# Side-chain swaps in a minibinder against a pterin-binding domain

A phenylalanine ends the target chain, in a site made of exposed strands, a helix and long loops. The target sequence comes from a pterin-binding domain-containing protein of Desulfobacteraceae, and the binder has 67 residues. All structures and binding effects described here are computed predictions, not laboratory measurements.

Target: MKLIADNIQITNRRIEKALAEMDPYPIQELAVKCEKAGAQALDINSGPLLRDPDKKMLFLVEAVQEVSDLPVLLDTANPRAIEAGLLANRKKAVINGFSMEPVKLESILPLAKRFEADIIGYLIYPDSHVPSDSSERLNIAVDLYQECQKRGIDKEQLIIDPVILPMTWQSGNLQNIFRLPMHAGSF

Starting binder: MLSMRIILEVPESKAKEYIDFLLSFDIESISPPLQVTNGKVKIIARLKGPAEELKKIAEEIKEKEKE

Modelled complex:
């Protein structure tokens, strides 16, 4: 079992305010609370930042790693923020993440190669809509592996995320097991 | 209130057992099981709740993994 706390995100008004003020204490307090609750990794979501995405991710990673040795997930599609997080973290952070969207393939996968970083790939279409069945999910998973392979990214670096769905939508699919032709990365 | 993603890698033969166990909690969402290695599946769930409740649920899952 692995537990990932995903509480450090700008949709939390306290975190948004702390980031705007460059005040580490609300972020650090939340990181400690998550760790005490049994989290084994911390997801850091800087949001779709229009200004200074690199400085904001740097601040969040530094604030967290001052009080926690837990691995971090860099939850953003912004390549400047991802690079800043990868450079700032004392352990290799995990890139969270990419999909078959062409901009993400071109801007994010080179960072996974350059840093030899583990990367999360989502089972969603390029426009971000969710596939309707297991066969479509399998096809997307194969495409994610092929895009990594083209760029010399080790298959063990790729972590497949099948996308969590609300309970009302998953009841018919919970009996189905997706089968991948190769090993997914460890997380 | 905290949010946590739980990631389980369990034998494929136990996938239904672990899904039913996770569904016994007040979970927000759950993934379909995904085969990741020879004979194992990945299951991902999200929980939201007070830190004390999430800690209890995590401990119950750890105990179940020892079976």
């Amino acid at each position: 079992m692995k537990l990932i706390a995903d509480n450090i995100q700008i949709t939390n008004r306290r975190i948004e305010k702390a980031l705007a003020e460059m005040d580490p204490y609300p972020i650090q307090e939340l990181a400690v609370k998550c760790e005490k609750a049994g989290a084994q990794a911390l997801d850091i979501n800087s949001g779709p930042l229009l200004r200074d995405p690199d400085k904001k991710m740097l601040f969040l990673v530094e604030a967290v790693q001052e009080v926690s040795d837990l691995p971090v997930l860099l939850d953003t599609a912004n390549p400047r923020a991802i690079e800043a997080g990868l450079l700032a973290n004392r352990k290799k952070a995990v890139i969270n993440g990419f999909s078959m969207e062409p901009v993400k393939l071109e801007s994010i996968l080179p960072l996974a190669k350059r840093f030899e970083a583990d990367i999360i790939g989502y089972l969603i279409y390029p426009d971000s809509h969710v596939p309707s069945d297991s066969s479509e999910r399998l096809n997307i998973a194969v495409d994610l592996y092929q895009e990594c392979q083209k760029r010399g990214i080790d298959k063990e670096q790729l972590i497949i995320d099948p996308v969590i769905l609300p309970m009302t939508w998953q009841s018919g699919n919970l009996q189905n097991i997706f089968r991948l032709p190769m090993h997914a990365g460890s997380f | 209130m905290l949010s946590m993603r739980i990631i389980l890698e369990v034998p494929e033969s136990k996938a239904k057992e672990y899904i039913d166990f996770l569904l016994s909690f007040d979970i927000e969402s759950i993934s379909p099981p995904l085969q990741v290695t020879n004979g194992k599946v990945k299951i991902i769930a999200r929980l939201k709740g007070p830190a004390e409740e999430l800690k209890k649920i995590a401990e119950e899952i750890k105990e179940k993994e020892k079976e």

Each design is compared with the baseline, the best sequence so far. Residues belong to the binder unless introduced as the target's.

## Design 1

The swaps are isoleucine in place of Met4 and glutamate in place of Lys42. Met4, on the first strand, rests against target Ala5, Cys34, Ala37 and Ala39; Lys42, on the fourth, only grazes the target. This sequence is predicted to bind far more loosely. No reliable complex emerges, so contacts cannot explain the loss.

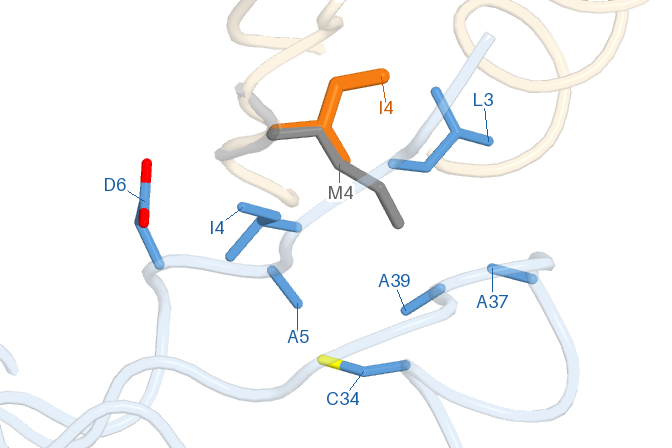
Isoleucine (orange, new) in place of Met4 (gray, old), near target Ala5, Cys34, Ala37 and Ala39 (blue). In every panel, a dashed line is a polar contact in that particular model; the text counts only contacts that most of the models share.

## Design 2

The fourth strand takes arginine in place of Ala45, which has no steady contact, and glutamate in place of Arg46, which forms a salt bridge with target Asp6. The predicted consequence for complex formation is a large loss. The binder's placement becomes uncertain; repulsion from that aspartate or crowding at position 45 could be responsible.

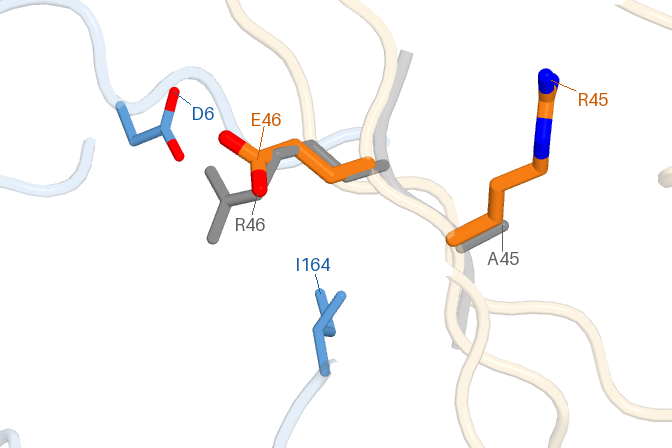
Arginine in place of Ala45 and glutamate in place of Arg46, with target Asp6 and Ile164.

## Design 3

This design has alanine in place of loop residue Pro32 and arginine in place of Lys42. The proline brushes target Pro162, and the lysine target Ile159, Ile160 and Gly185. What the pair produces is tighter predicted binding, and both swaps enter the baseline.

Arg42 hydrogen-bonds to the backbone of target Ile160 and Gly185 and, along with binder Ile44, meets target Phe187. Ala32 makes only glancing contacts. Arginine's ability to bridge several carbonyls may explain the gain, although neither swap is tested alone.

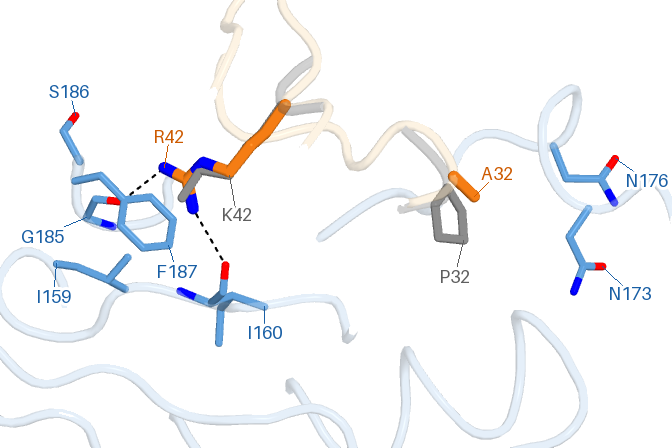
Arginine in place of Lys42 and alanine in place of Pro32, with target Ile160, Asn176, Gly185 and Phe187.

## Design 4

Tyrosine in place of Met4 accompanies phenylalanine in place of Ile44. Met4 touches three target alanines, while fourth-strand Ile44 lies against target Pro162, Ile164 and Phe187. The swaps are predicted to impair binding severely. Tyr4 adds a hydrogen bond to the backbone of target Cys34, but Phe44 misses target Phe187, and Leu34 and Arg42 lose target Ile160. One or both rings may be too bulky.

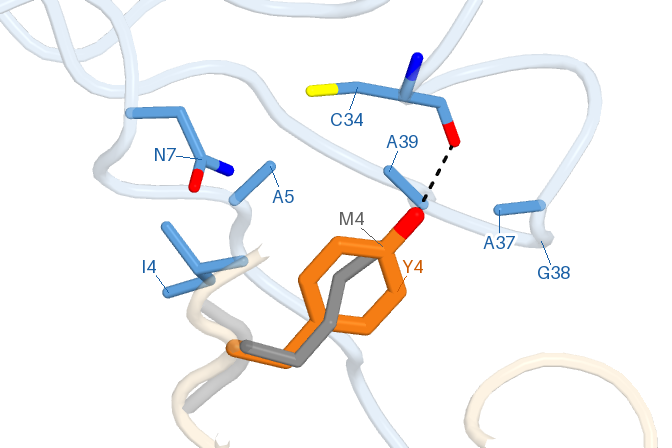
Tyrosine in place of Met4, with target Ala5, Cys34, Ala37 and Ala39.

## Design 5

The swaps are tryptophan in place of Ile6, which touches target Met1 and Leu3 from the first strand, and valine in place of Ser29, which touches target Ile164 from the second. With these, affinity is expected to fall sharply. Both new residues keep the same partners, leaving the loss unexplained by contacts.

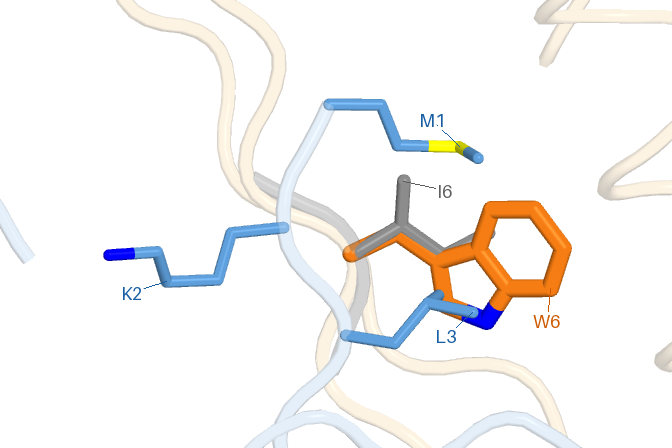
Tryptophan in place of Ile6, with target Met1, Lys2 and Leu3.

## Design 6

Alanine in place of first-strand Glu9 comes with leucine in place of Ile44. Glu9 skims target Ser186, and Ile44 contacts target Pro162, Ile164 and Phe187. If both are introduced, the predicted verdict is impaired binding. Leu44 loses target Phe187, and Leu34 loses target Pro162. Since leucine and isoleucine are isomers, side-chain shape may matter at position 44.

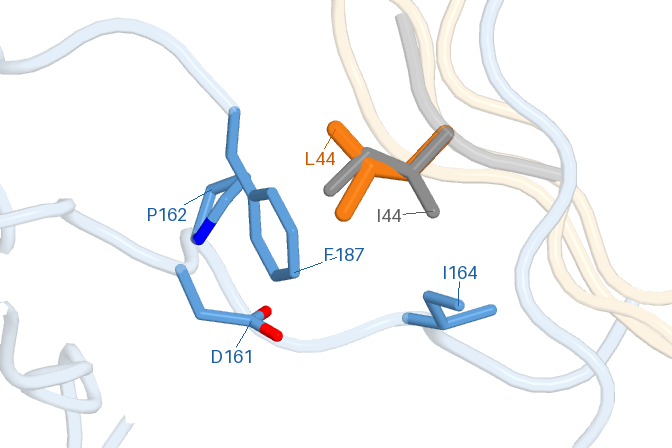
Leucine in place of Ile44, with target Pro162, Ile164 and Phe187.

## Design 7

This design has valine in place of Ile6, beside target Met1 and Leu3, and alanine in place of Pro33. That loop proline contacts target Leu174 and Ile177 and shares a backbone hydrogen bond with target Phe178. The sequence is predicted to bind more loosely.

Val6 keeps its partners and Ala33 touches target Phe178, whose backbone bond passes to binder Leu34. Ile19 and Ile30 lose target Leu174, suggesting that proline's rigidity helps align this region.

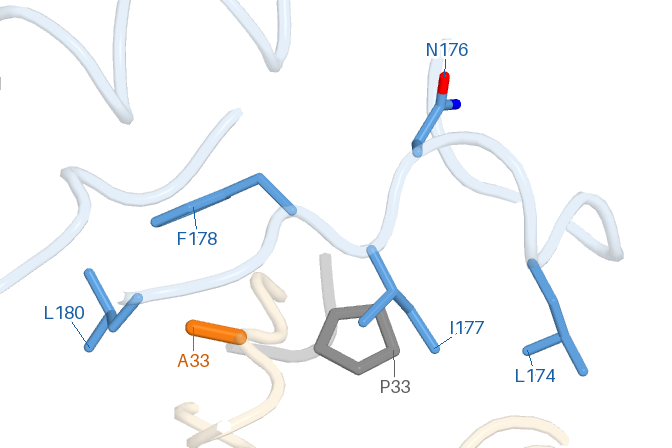
Alanine in place of Pro33, with target Leu174, Ile177 and Phe178.

## Design 8

The swaps are serine in place of Asn38, a loop residue grazing target His183, and leucine in place of Lys55, which meets target Ala37 from the second helix. The computed consequence for complex formation is essentially no difference, and the baseline stands. Ser38 has no steady contact, while Leu55 still meets the alanine, which apparently accepts either side chain.

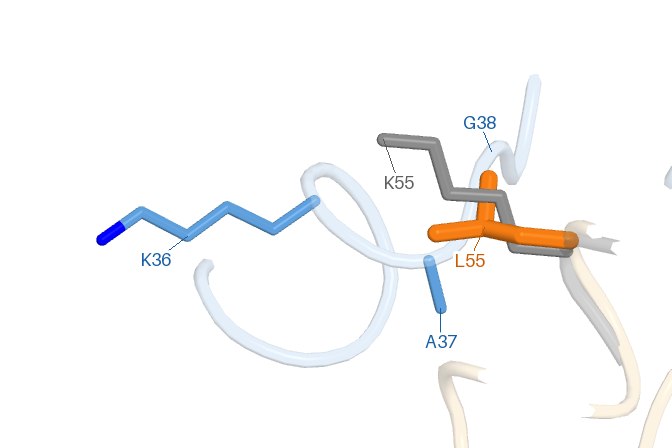
Leucine in place of Lys55, with target Lys36 and Ala37.

## Design 9

Tyrosine goes in place of both Leu2 and Leu34. First-strand Leu2 touches target Asn7, Lys33 and Cys34; third-strand Leu34 sits among target Ile160, Pro162, Phe178 and Leu180. What results is much weaker predicted binding. Tyr2 trades target Asn7 for Ala37. Tyr34 hydrogen-bonds to the backbone of target Ile160, but Arg42 and Pro33 each lose a hydrogen bond, so the larger rings may displace their neighbors.

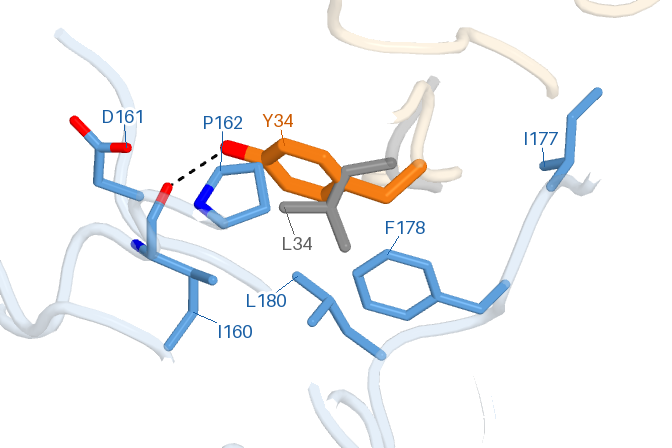
Tyrosine in place of Leu34, with target Ile160, Pro162, Phe178 and Leu180.

## Design 10

Glycine in place of Pro33 accompanies isoleucine in place of Ala51. Pro33 engages target Leu174, Ile177 and Phe178; Ala51, in the second helix, scarcely reaches target Lys33 and Ala37. The pair is predicted to impair binding greatly. Ile51 settles against target Ala37, but Gly33 retains only faint contacts, again consistent with a loop that benefits from proline.

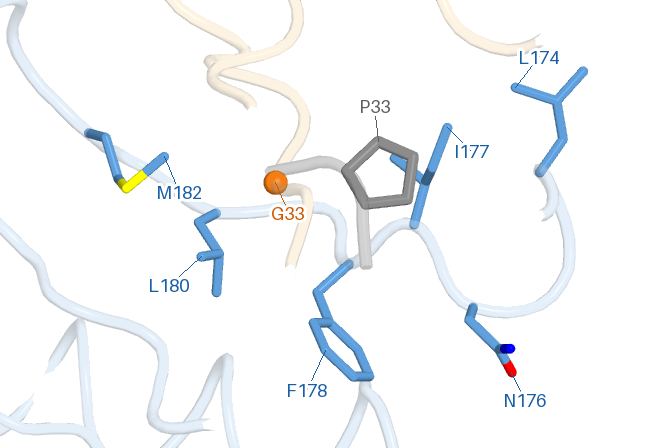
Glycine in place of Pro33, with target Leu174, Ile177 and Phe178.

## Design 11

The swaps are valine in place of Arg42 and asparagine in place of Glu65. Arg42 engages target Ile160, Gly185 and Phe187, while second-helix Glu65 hydrogen-bonds to the backbone of target Met1. In this event, affinity is expected to drop steeply. Val42 has no steady contact, and Asn65 hardly reaches the methionine. Losing hydrogen bonds at two sites together may be the cause.

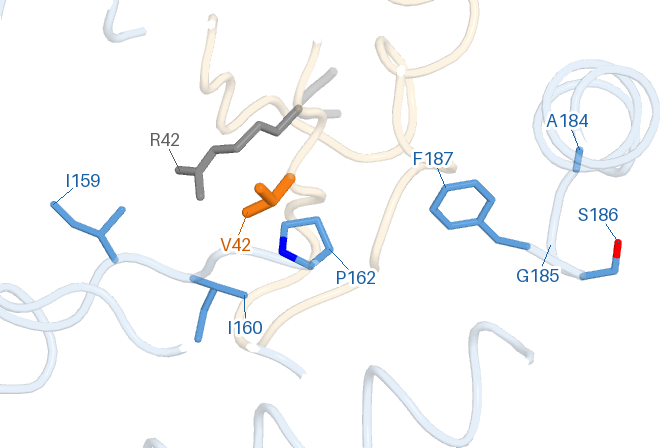
Valine in place of Arg42, with target Ile160, Gly185 and Phe187.

## Design 12

Threonine in place of Ile7 comes with aspartate in place of Glu12. First-strand Ile7 lies against target Ile4 and Phe187; first-helix Glu12 touches target Ile177 and forms a salt bridge with target Arg179. With both introduced, the computed verdict is severely impaired binding.

Thr7 keeps its backbone bond to target Lys2 but loses the packing, and Asp12 loses the salt bridge. Arg42 and Ile44 also part from target Phe187. The smaller side chains probably lack the reach.

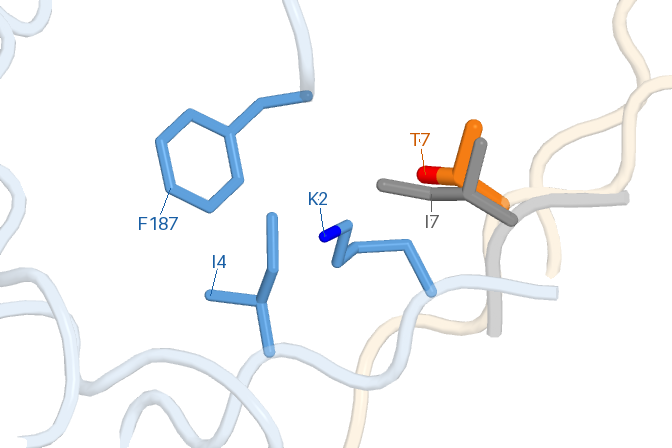
Threonine in place of Ile7, with target Lys2, Ile4 and Phe187.

## Design 13

This design has glycine in place of Ser29, which touches target Ile164, and valine in place of Arg42, the partner of target Ile160, Gly185 and Phe187. It is predicted to bind about as tightly as the baseline, which is retained. Val42 again lacks steady contact, while Gly29 lightly skirts target Ile164 through Met167. Either glycine offsets the missing arginine, or the loss in design 11 owes much to position 65.

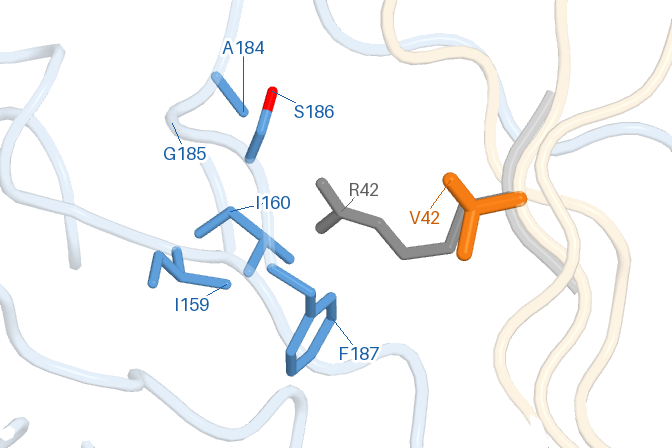
Valine in place of Arg42, with target Ile160, Ala184, Gly185 and Phe187.

## Design 14

The swaps are glutamine in place of Lys16, a first-helix residue without steady target contact, and glycine in place of Ser29, beside target Ile164. What they produce is tighter predicted binding, and both join the baseline.

Gln16 meets target Gln175, and Gly29 makes only light contacts. Pro33 gains target Asn176, and Arg42 adds a hydrogen bond to the backbone of target Ala184. The glutamine contact, the room left by glycine, or both may help the target loop settle.

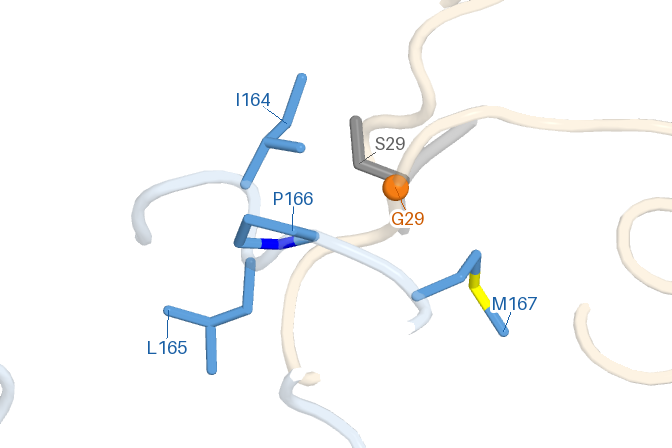
Glycine in place of Ser29, with target Ile164 through Met167.

## Design 15

The first strand takes serine in place of Leu2 and histidine in place of Ile6. Leu2 contacts target Asn7, Lys33 and Cys34, and Ile6 target Met1 and Leu3. The swaps are predicted to weaken binding greatly. No dependable arrangement emerges, plausibly because two hydrophobic anchors become polar.

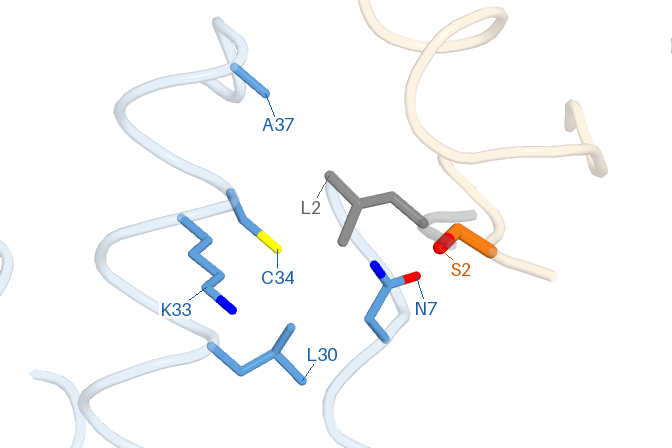
Serine in place of Leu2, with target Asn7, Lys33 and Cys34.

## Design 16

Lysine in place of Ser3 accompanies tryptophan in place of Glu28. First-strand Ser3 hydrogen-bonds to target Asp6 and Asn7; second-strand Glu28 pairs backbones with target Met167. Affinity is expected to stay roughly level, and the baseline holds. Lys3 keeps the backbone bonds, with packing replacing serine's side-chain bond, while Trp28 only brushes the methionine. Neither original side chain appears essential.

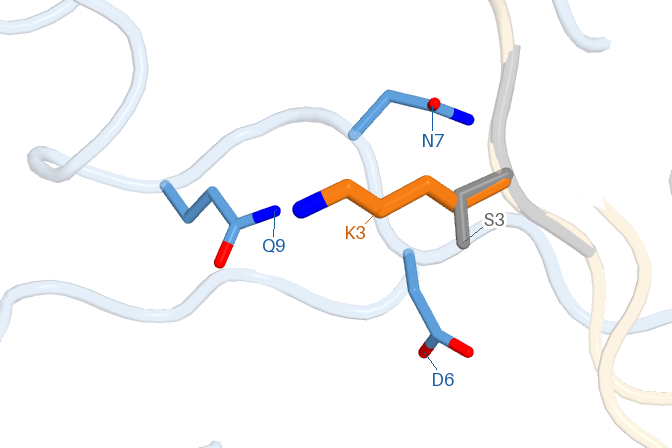
Lysine in place of Ser3, with target Asp6 and Asn7.

## Design 17

The swaps are glutamate in place of first-strand Leu8, which touches target Met1, and arginine in place of Ala45, which grazes target Ile164. If both are made, the predicted verdict is much poorer binding.

Glu8 has no steady contact. Arg45 reaches target Met167 and Ile177, but the binder shifts, and Glu12, Ile19 and Leu23 in its first helix lose packing. Arginine may intrude between that helix and the target, though the charge at position 8 could also hurt.

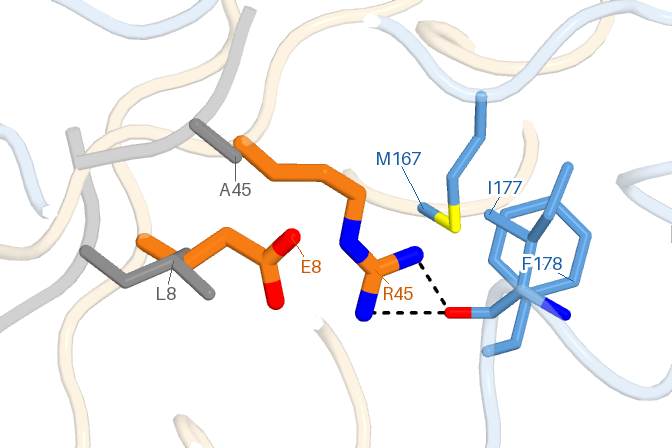
Arginine in place of Ala45 and glutamate in place of Leu8, with target Met167, Ile177 and Phe178 and the old binder overlaid on the new pose.

## Design 18

Leucine in place of Arg5 comes with valine in place of Leu34. First-strand Arg5 touches target Ile4 and Ile164 and forms salt bridges with target Asp6 and Asp161; Leu34 contacts target Ile160, Pro162 and Leu180. The sequence is predicted to bind about as tightly and is not carried forward. Leu5 retains only the backbone bond to target Ile4, Val34 trades target Ile160 for Phe178, and Glu12 loses its salt bridge. These ion pairs may contribute little overall.

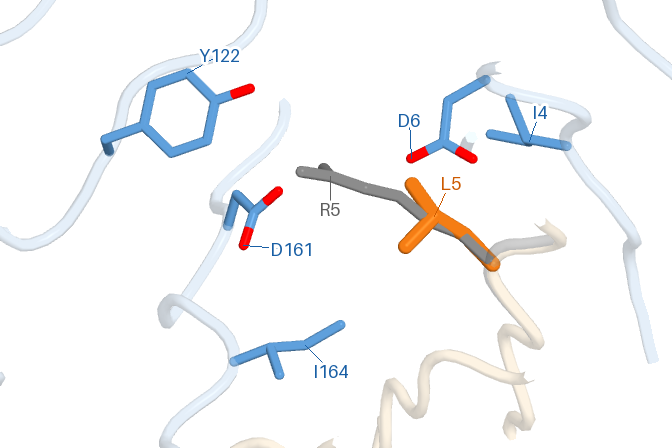
Leucine in place of Arg5, with target Ile4, Asp6, Asp161 and Ile164.

## What the target favors

Design 14 is the best overall, with far better predicted binding than the start. It carries Gln16, Gly29, Ala32 and Arg42.

Final binder: MLSMRIILEVPESKAQEYIDFLLSFDIEGISAPLQVTNGKVRIIARLKGPAEELKKIAEEIKEKEKE

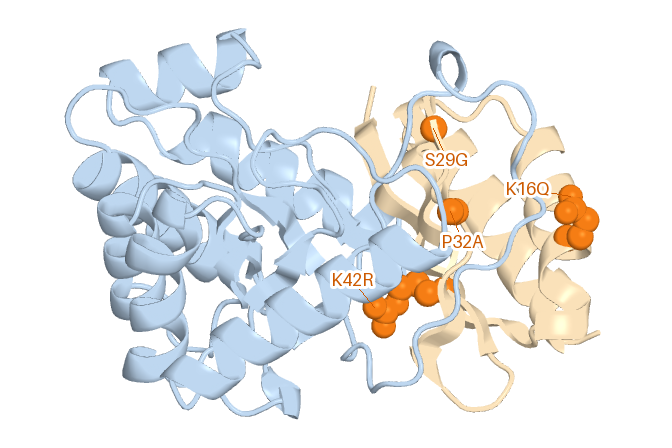
The final complex, with the target pale blue, the binder pale orange and the changed side chains as orange spheres.

The predictions favor a first strand that pairs backbones with target Lys2, Ile4 and Asp6 and presents medium-sized hydrophobic side chains: Leu2, Met4, Ile6, Ile7 and Leu8. Along the target's loops, they favor rigid Pro33, an aliphatic residue at 34, and Ile44 and Arg42 against target Phe187, with the arginine also bonding to the target backbone. Gln16 and Gly29 are favored together, and Glu65 is worth keeping beside target Met1. Positions 3, 5, 28, 38 and 55 appear more tolerant.

Because every swap comes paired, single-position preferences remain inferences. With that caution, the predictions disfavor aromatic rings at 2, 4, 6, 34 and 44, polar residues at the first strand's hydrophobic positions, replacement of Pro33, arginine at 45, and a negative charge at 46 facing target Asp6.